# Mutating a minibinder against a lactoylglutathione lyase relative

The target is a putative enzyme related to lactoylglutathione lyase, possibly a single domain of it.

Target: MKLASVRLIARDVRGLVAFYETVTGAKAEWLAPVFAEIVTPGASLAIGSEETVALFQEGSAEAAANRTAIIELQVEDIDAEFARLKTLDVVHEPKLLPWGNRTFQLRDPEGNLVSLYMPETEAAKARFGSRS

Starting binder, 93 residues: GLSPAAREILRLFARLFRLGRLDENVQFGMLVLAPMAVEAVDDPGELEEAIDELERAARRQGNPALEEVVEAVADWMREEFERKRRRERRRRQ

In silico complex, binder last:
Amino acid sequence: MKLASVRLIARDVRGLVAFYETVTGAKAEWLAPVFAEIVTPGASLAIGSEETVALFQEGSAEAAANRTAIIELQVEDIDAEFARLKTLDVVHEPKLLPWGNRTFQLRDPEGNLVSLYMPETEAAKARFGSRS
Amino acid sequence: GLSPAAREILRLFARLFRLGRLDENVQFGMLVLAPMAVEAVDDPGELEEAIDELERAARRQGNPALEEVVEAVADWMREEFERKRRRERRRRQ
Repeated sequence: MKLASVRLIARDVRGLVAFYETVTGAKAEWLAPVFAEIVTPGASLAIGSEETVALFQEGSAEAAANRTAIIELQVEDIDAEFARLKTLDVVHEPKLLPWGNRTFQLRDPEGNLVSLYMPETEAAKARFGSRS
Repeated sequence: GLSPAAREILRLFARLFRLGRLDENVQFGMLVLAPMAVEAVDDPGELEEAIDELERAARRQGNPALEEVVEAVADWMREEFERKRRRERRRRQ
């Protein structure tokens, strides 16, 4: 079993996609007029309109309702990312968390919490298997 | 011939086919496009012309798995078009 994709249901698909294009620095692939994805190593972030929910089960998901799942993005240079992203809706600025990750958080236009993080302590780097 | 709306949807399908991948999200994109294509056509002849072009576009990629997915999409489009016609007949009664 592999976590291949997380899908966000959006009220304003284009606005939400633009936010994640800015955050990731990647261009979204528009797979349909109201459905796009940003492909990252290991998994995709998919974004679809509320009307696409009916292709599963009408009413089974709702835009702008997530208060639980946090989208976590591992980055290689957190100071560079914060300098670039600090004008967005910042929940907290970069700080070292007790488990050794330097982290800052954003709120996306539909209320989703987004963590950008980088392992900073040697223990944290060992747990994540540093790439060189 | 195909209406401008139908041609645009077929262009979007062709772009998906050229991505060179067929994972769940790409196939979901086709399922979002399929009802739009059915809505863009007015009669059975136009529907079959659209399906013929869709299947030709898929064959140009040389991928049998894509051709199988597109065949299923085409079957769904035919069924949905019949449902659309039945709804329209009931409304006119």

The target's site includes a strand running from E29 to A32, a loop at P33 and V34, and nonpolar F35. The strands also carry S5, R7, E37, S44 and A46, while T52, L55 and F56 form a helical patch.

All structures and binding effects here are computed, not measured. Each mutant is built from and compared with the baseline, the best design so far.

## Mutant 1

Problem. Binder R15 forms a salt bridge with target E29 and hydrogen-bonds to the W30 backbone. Binder L33 and M36 touch target A32 and P33, respectively. Weaker or stronger: the binder with R to I at position 15, L to W at 33 and M to L at 36?

Solution. Much weaker, by prediction. No reliable pose emerges, so contacts cannot show which mutation is responsible.

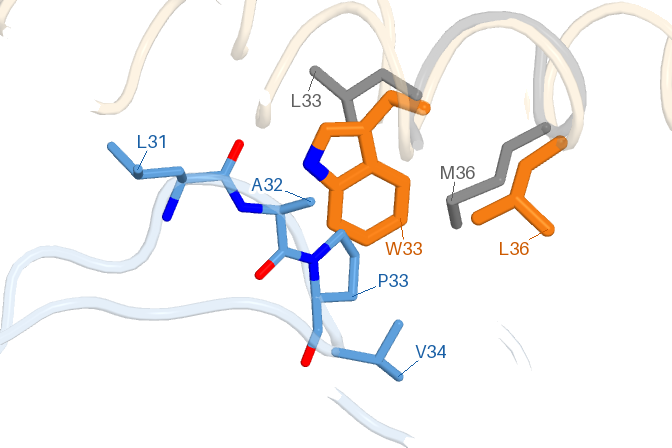
L to W at 33 and M to L at 36, overlaid on the baseline pose near target A32 and P33, with old side chains gray, new ones orange and target residues blue. Dashes in these pictures mark polar contacts in a single prediction; the text goes by what most predictions agree on, which may be fewer bonds.

## Mutant 2

Problem. Binder L12 touches target P33, and binder L19 touches target E29. Binder N25 hydrogen-bonds to target S5, R7 and E37 and rests against F35. If L to I at position 12, L to G at 19 and N to Y at 25 were the only differences, would binding remain the same?

Solution. No, it is predicted to fall sharply. The binder cannot be placed confidently, and the three effects cannot be separated.

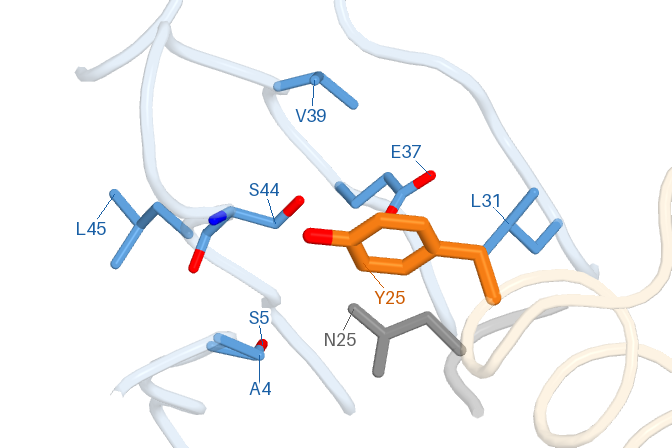
N to Y at 25, overlaid on the baseline pose near target S5, E37 and S44.

## Mutant 3

Problem. L12, in the binder's first helix, touches only target P33. What does L to W at position 12 do to the strength of the complex?

Solution. It strengthens the modelled complex, and this becomes the baseline. W12 lies across target W30, L31, A32 and P33. Its broad ring probably covers enough surface to outweigh binder R15 losing its salt bridge and hydrogen bond.

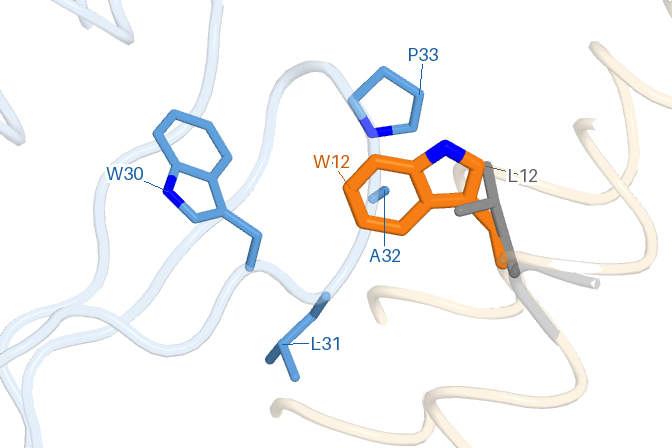
L to W at 12, with target W30 through P33.

## Mutant 4

Problem. In the binder's second helix, N25 hydrogen-bonds to target S5, R7 and E37. Binder F28 meets target R7, F35, T52, L55 and F56, and binder V32 meets target A32, T52 and L55. Assess whether N to Q at position 25, F to L at 28 and V to I at 32 damage binding.

Solution. They don't; predicted binding is stable, and the baseline stays. Q25 keeps the bonds to target S5 and R7, L28 loses target R7 and T52, and I32 adds target F35. Binder R15 regains its salt bridge, so gains and losses may cancel.

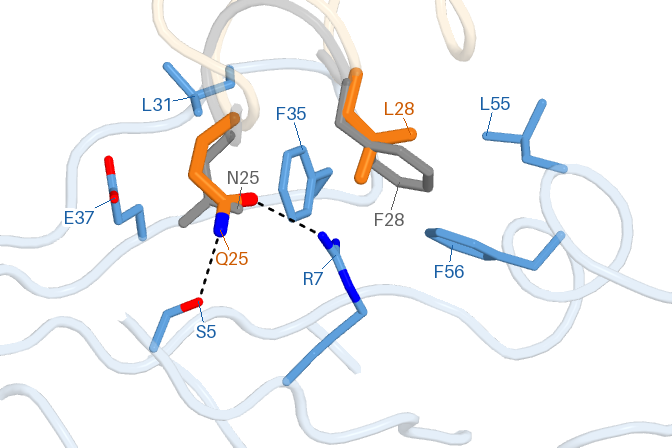
N to Q at 25 and F to L at 28, with target S5, R7, F35, L55 and F56.

## Mutant 5

Problem. Binder W12 spans target W30 through P33. True or false: with W to R at position 12, the binder no longer binds as well as the baseline.

Solution. True, it is expected to bind less well. R12 reaches only target P33, suggesting that a flexible, charged chain replaces the flat ring poorly.

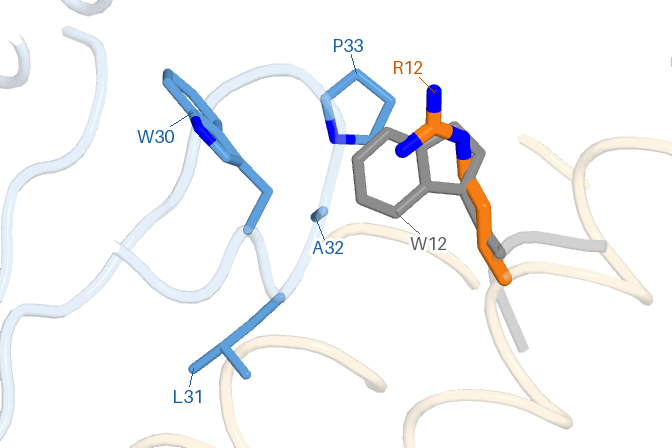
W to R at 12, with target W30 through P33.

## Mutant 6

Problem. A57, in the binder's third helix, and E68 and W76, in its fourth, make no lasting contact with the target. Verdict on A to L at position 57, E to R at 68 and W to F at 76?

Solution. Beneficial, as computed, and all three enter the baseline. F76 now meets target L55, while L57 and R68 stay off the interface. Binder R15 recovers its bonds to target E29 and W30 and also leans on W30. The smaller ring at 76 may fit better, but its contribution is not isolated.

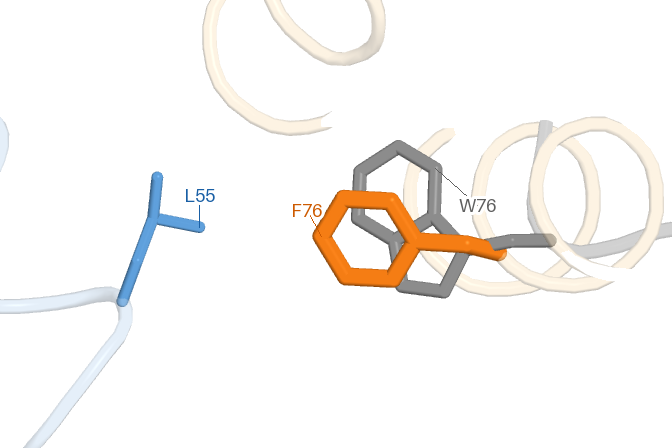
W to F at 76, with target L55.

## Mutant 7

Problem. Binder W12 covers target W30 through P33, and binder loop residue R21 forms a salt bridge with target E37. Binder G29 grazes target L31, A32 and F35. Weaker or stronger: the binder with W to Y at position 12, R to K at 21 and G to F at 29?

Solution. Far weaker in the prediction, with no dependable pose. Replacing glycine with phenylalanine is the least conservative change and a plausible cause, though any of the three could contribute.

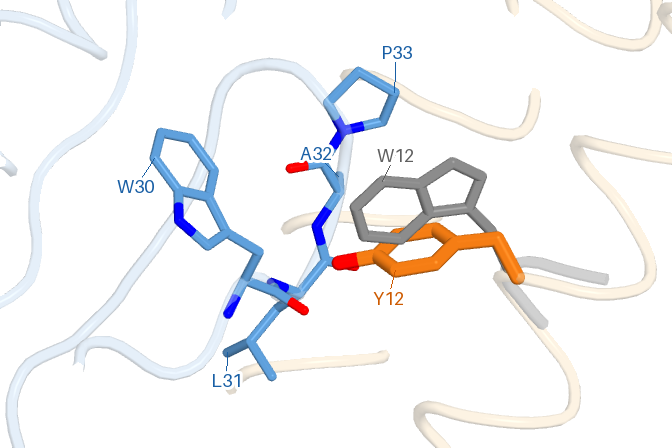
W to Y at 12, overlaid on the baseline pose near target W30 through P33.

## Mutant 8

Problem. P35 and E39, in the binder's second helix, and R85, in its fourth, have no consistent target partner. If P to A at position 35, E to A at 39 and R to Q at 85 were the only differences, would binding remain the same?

Solution. No, predicted binding increases, and all three carry forward. The new residues also lack partners, though binder V26 gains contact with target L31 and binder R15 stops leaning on target W30. Removing proline may regularize the helix; the contacts alone don't explain the gain.

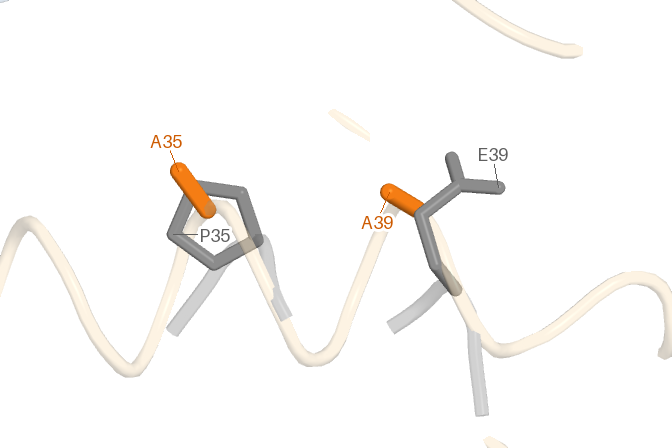
P to A at 35 and E to A at 39, with no target residue near enough to draw.

## Mutant 9

Problem. G29, in the binder's second helix, lightly brushes target L31, A32 and F35. What does G to F at position 29, alone, do to the strength of the complex?

Solution. It greatly weakens the predicted complex, leaving no trustworthy pose. Glycine probably lets the helix approach too closely for a ring to fit. This mutation could also account for mutant 7.

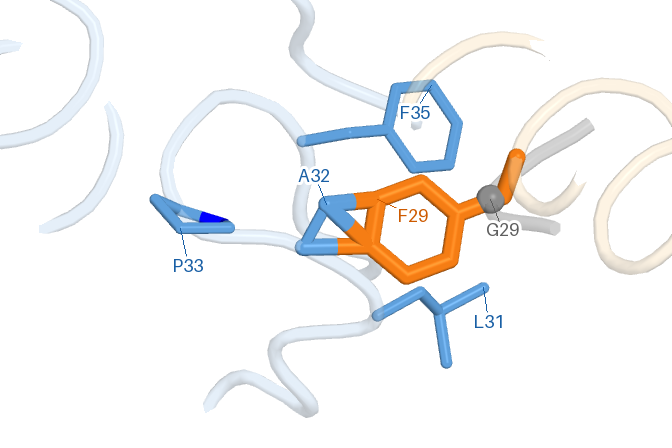
G to F at 29, with target L31, A32, P33 and F35.

## Mutant 10

Problem. Binder R15 and R21 pair with target E29 and E37, respectively, and binder L33 touches target A32. Assess whether R to Q at position 15, R to E at 21 and L to Q at 33 damage binding.

Solution. They do; modelled binding suffers badly. Q33 keeps target A32 and hydrogen-bonds to the target's L31 backbone, but Q15 and E21 hold nothing steadily. Losing both salt bridges and bringing negative charge toward an acidic surface is the likely cost.

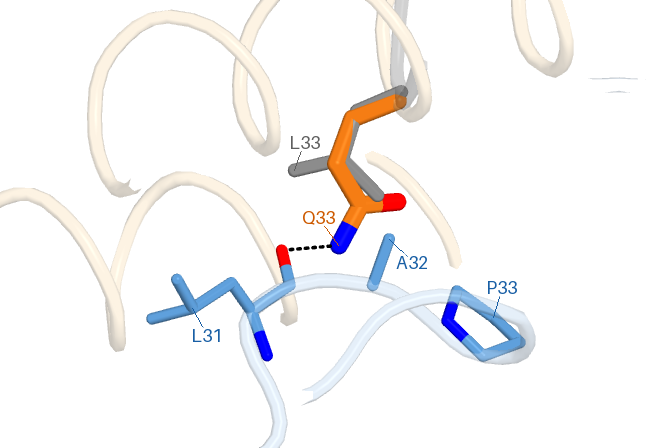
L to Q at 33, with target L31, A32 and P33.

## Mutant 11

Problem. Binder loop residue D23 sits near target E37, which is also negative. True or false: with D to S at position 23, the binder no longer binds as well as the baseline.

Solution. False; it is predicted to bind about as well, and D23 stays. Serine removes the like-charge pairing without adding a contact, so that repulsion probably costs little.

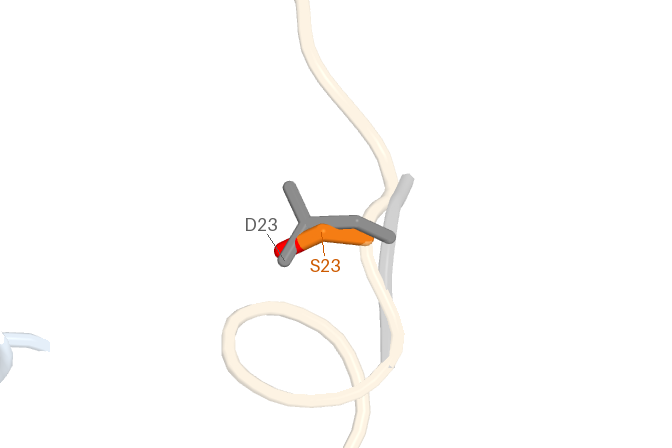
D to S at 23, with no target residue near enough to draw.

## Mutant 12

Problem. L16, in the binder's first helix, rests against target L31. Verdict on L to V at position 16?

Solution. Neutral, by prediction, and the baseline keeps leucine. Valine still reaches target L31, so a smaller nonpolar side chain seems sufficient.

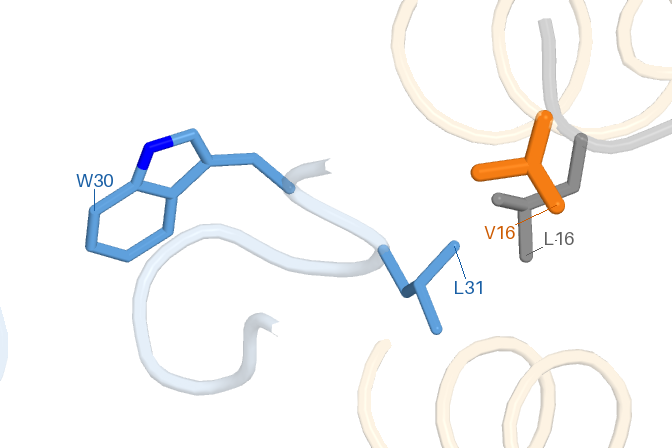
L to V at 16, with target W30 and L31.

## Mutant 13

Problem. Binder N25 hydrogen-bonds to target S5, R7 and E37 and touches F35. Weaker or stronger: the binder with N to M at position 25?

Solution. Stronger, as modelled, and M25 joins the baseline. It gives up the hydrogen bonds and nestles against target F35, E37 and A46, while the binder's own L31 gains contact with target L55. Buried hydrogen bonds must repay the cost of shedding water, so flexible nonpolar packing may be worth more here.

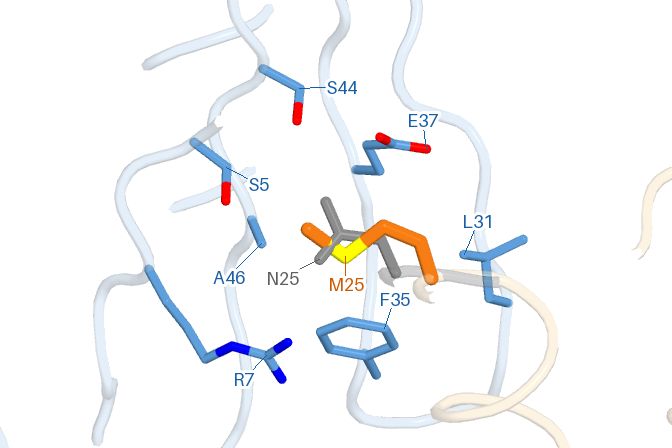
N to M at 25, with target S5, R7, F35, E37 and A46.

## Mutant 14

Problem. Binder G29 just reaches target L31, A32 and F35. If G to P at position 29 were the only difference, would binding remain the same?

Solution. No, computed binding drops steeply. P29 presses on target L31 and F35, and binder R15 loses its hydrogen bond to target W30. Proline may distort the helix and, like phenylalanine, crowd a tight spot.

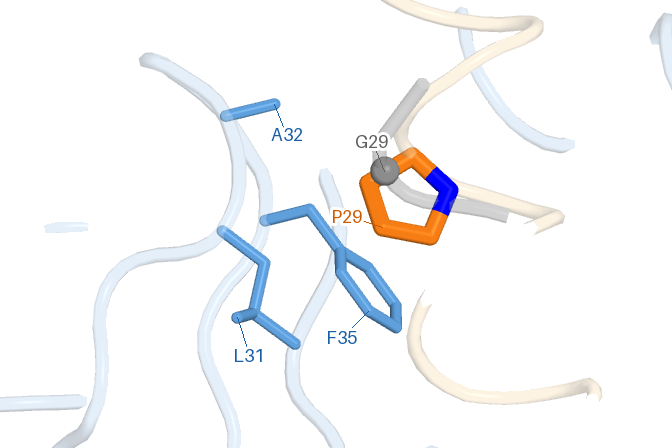
G to P at 29, with target L31, A32 and F35.

## Mutant 15

Problem. Binder L16 makes a nonpolar contact with target L31. What does L to N at position 16 do to the strength of the complex?

Solution. It is predicted to weaken it severely, and no convincing pose remains. Since the smaller valine is tolerated, polarity is a likelier cause than size.

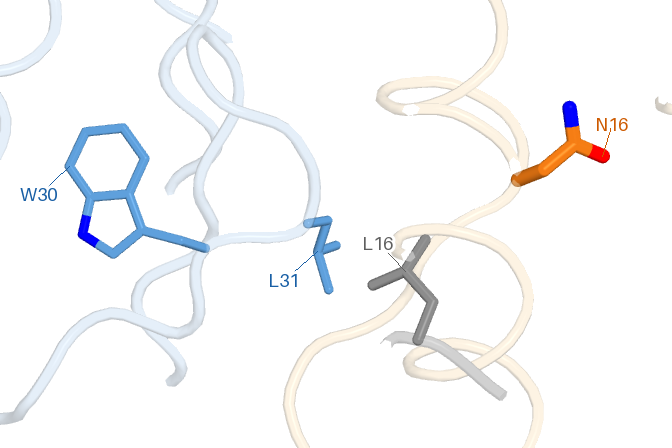
L to N at 16, overlaid on the baseline pose near target W30 and L31.

## Mutant 16

Problem. Binder W12 covers target W30 through P33, binder R15 bonds to target E29 and W30, and binder L33 touches target A32. Assess whether W to I at position 12, R to F at 15 and L to W at 33 damage binding.

Solution. They do; expected binding suffers greatly. I12 has no lasting contact, and F15 only skims target W30. W33 touches target A32 and P33 and hydrogen-bonds to the target's L31 backbone, apparently too little to offset the first helix's losses.

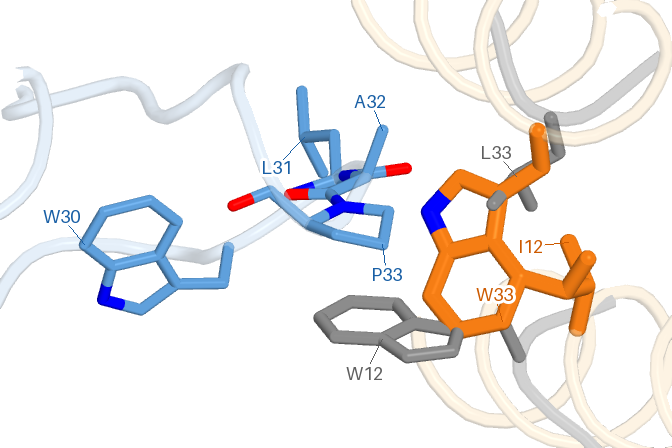
L to W at 33 and W to I at 12, with target W30 through P33.

## What this target wants

The best design is mutant 13, predicted to bind far better than the start. It carries W12, M25, A35, A39, L57, R68, F76 and Q85.

Final binder: GLSPAAREILRWFARLFRLGRLDEMVQFGMLVLAAMAVAAVDDPGELEEAIDELERLARRQGNPALERVVEAVADFMREEFERKQRRERRRRQ

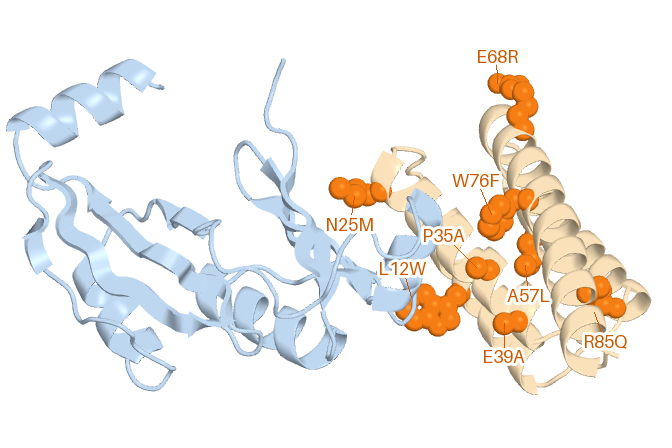
The final complex, with the target pale blue, the binder pale orange and side chains that differ from the start as orange spheres.

The predictions favor a largely nonpolar binder face: tryptophan at 12 over target W30 through P33, leucine or valine at 16 against target L31, and methionine at 25 beside target F35 and A46. Binder F28, L31, V32 and F76 gather around target L55, although their individual contributions are untested. Arginines at 15 and 21, paired with target E29 and E37, appear worth keeping, and mutations outside the interface can also help.

The predictions also favor glycine at binder position 29. They argue against phenylalanine or proline there, asparagine at 16 and arginine at 12.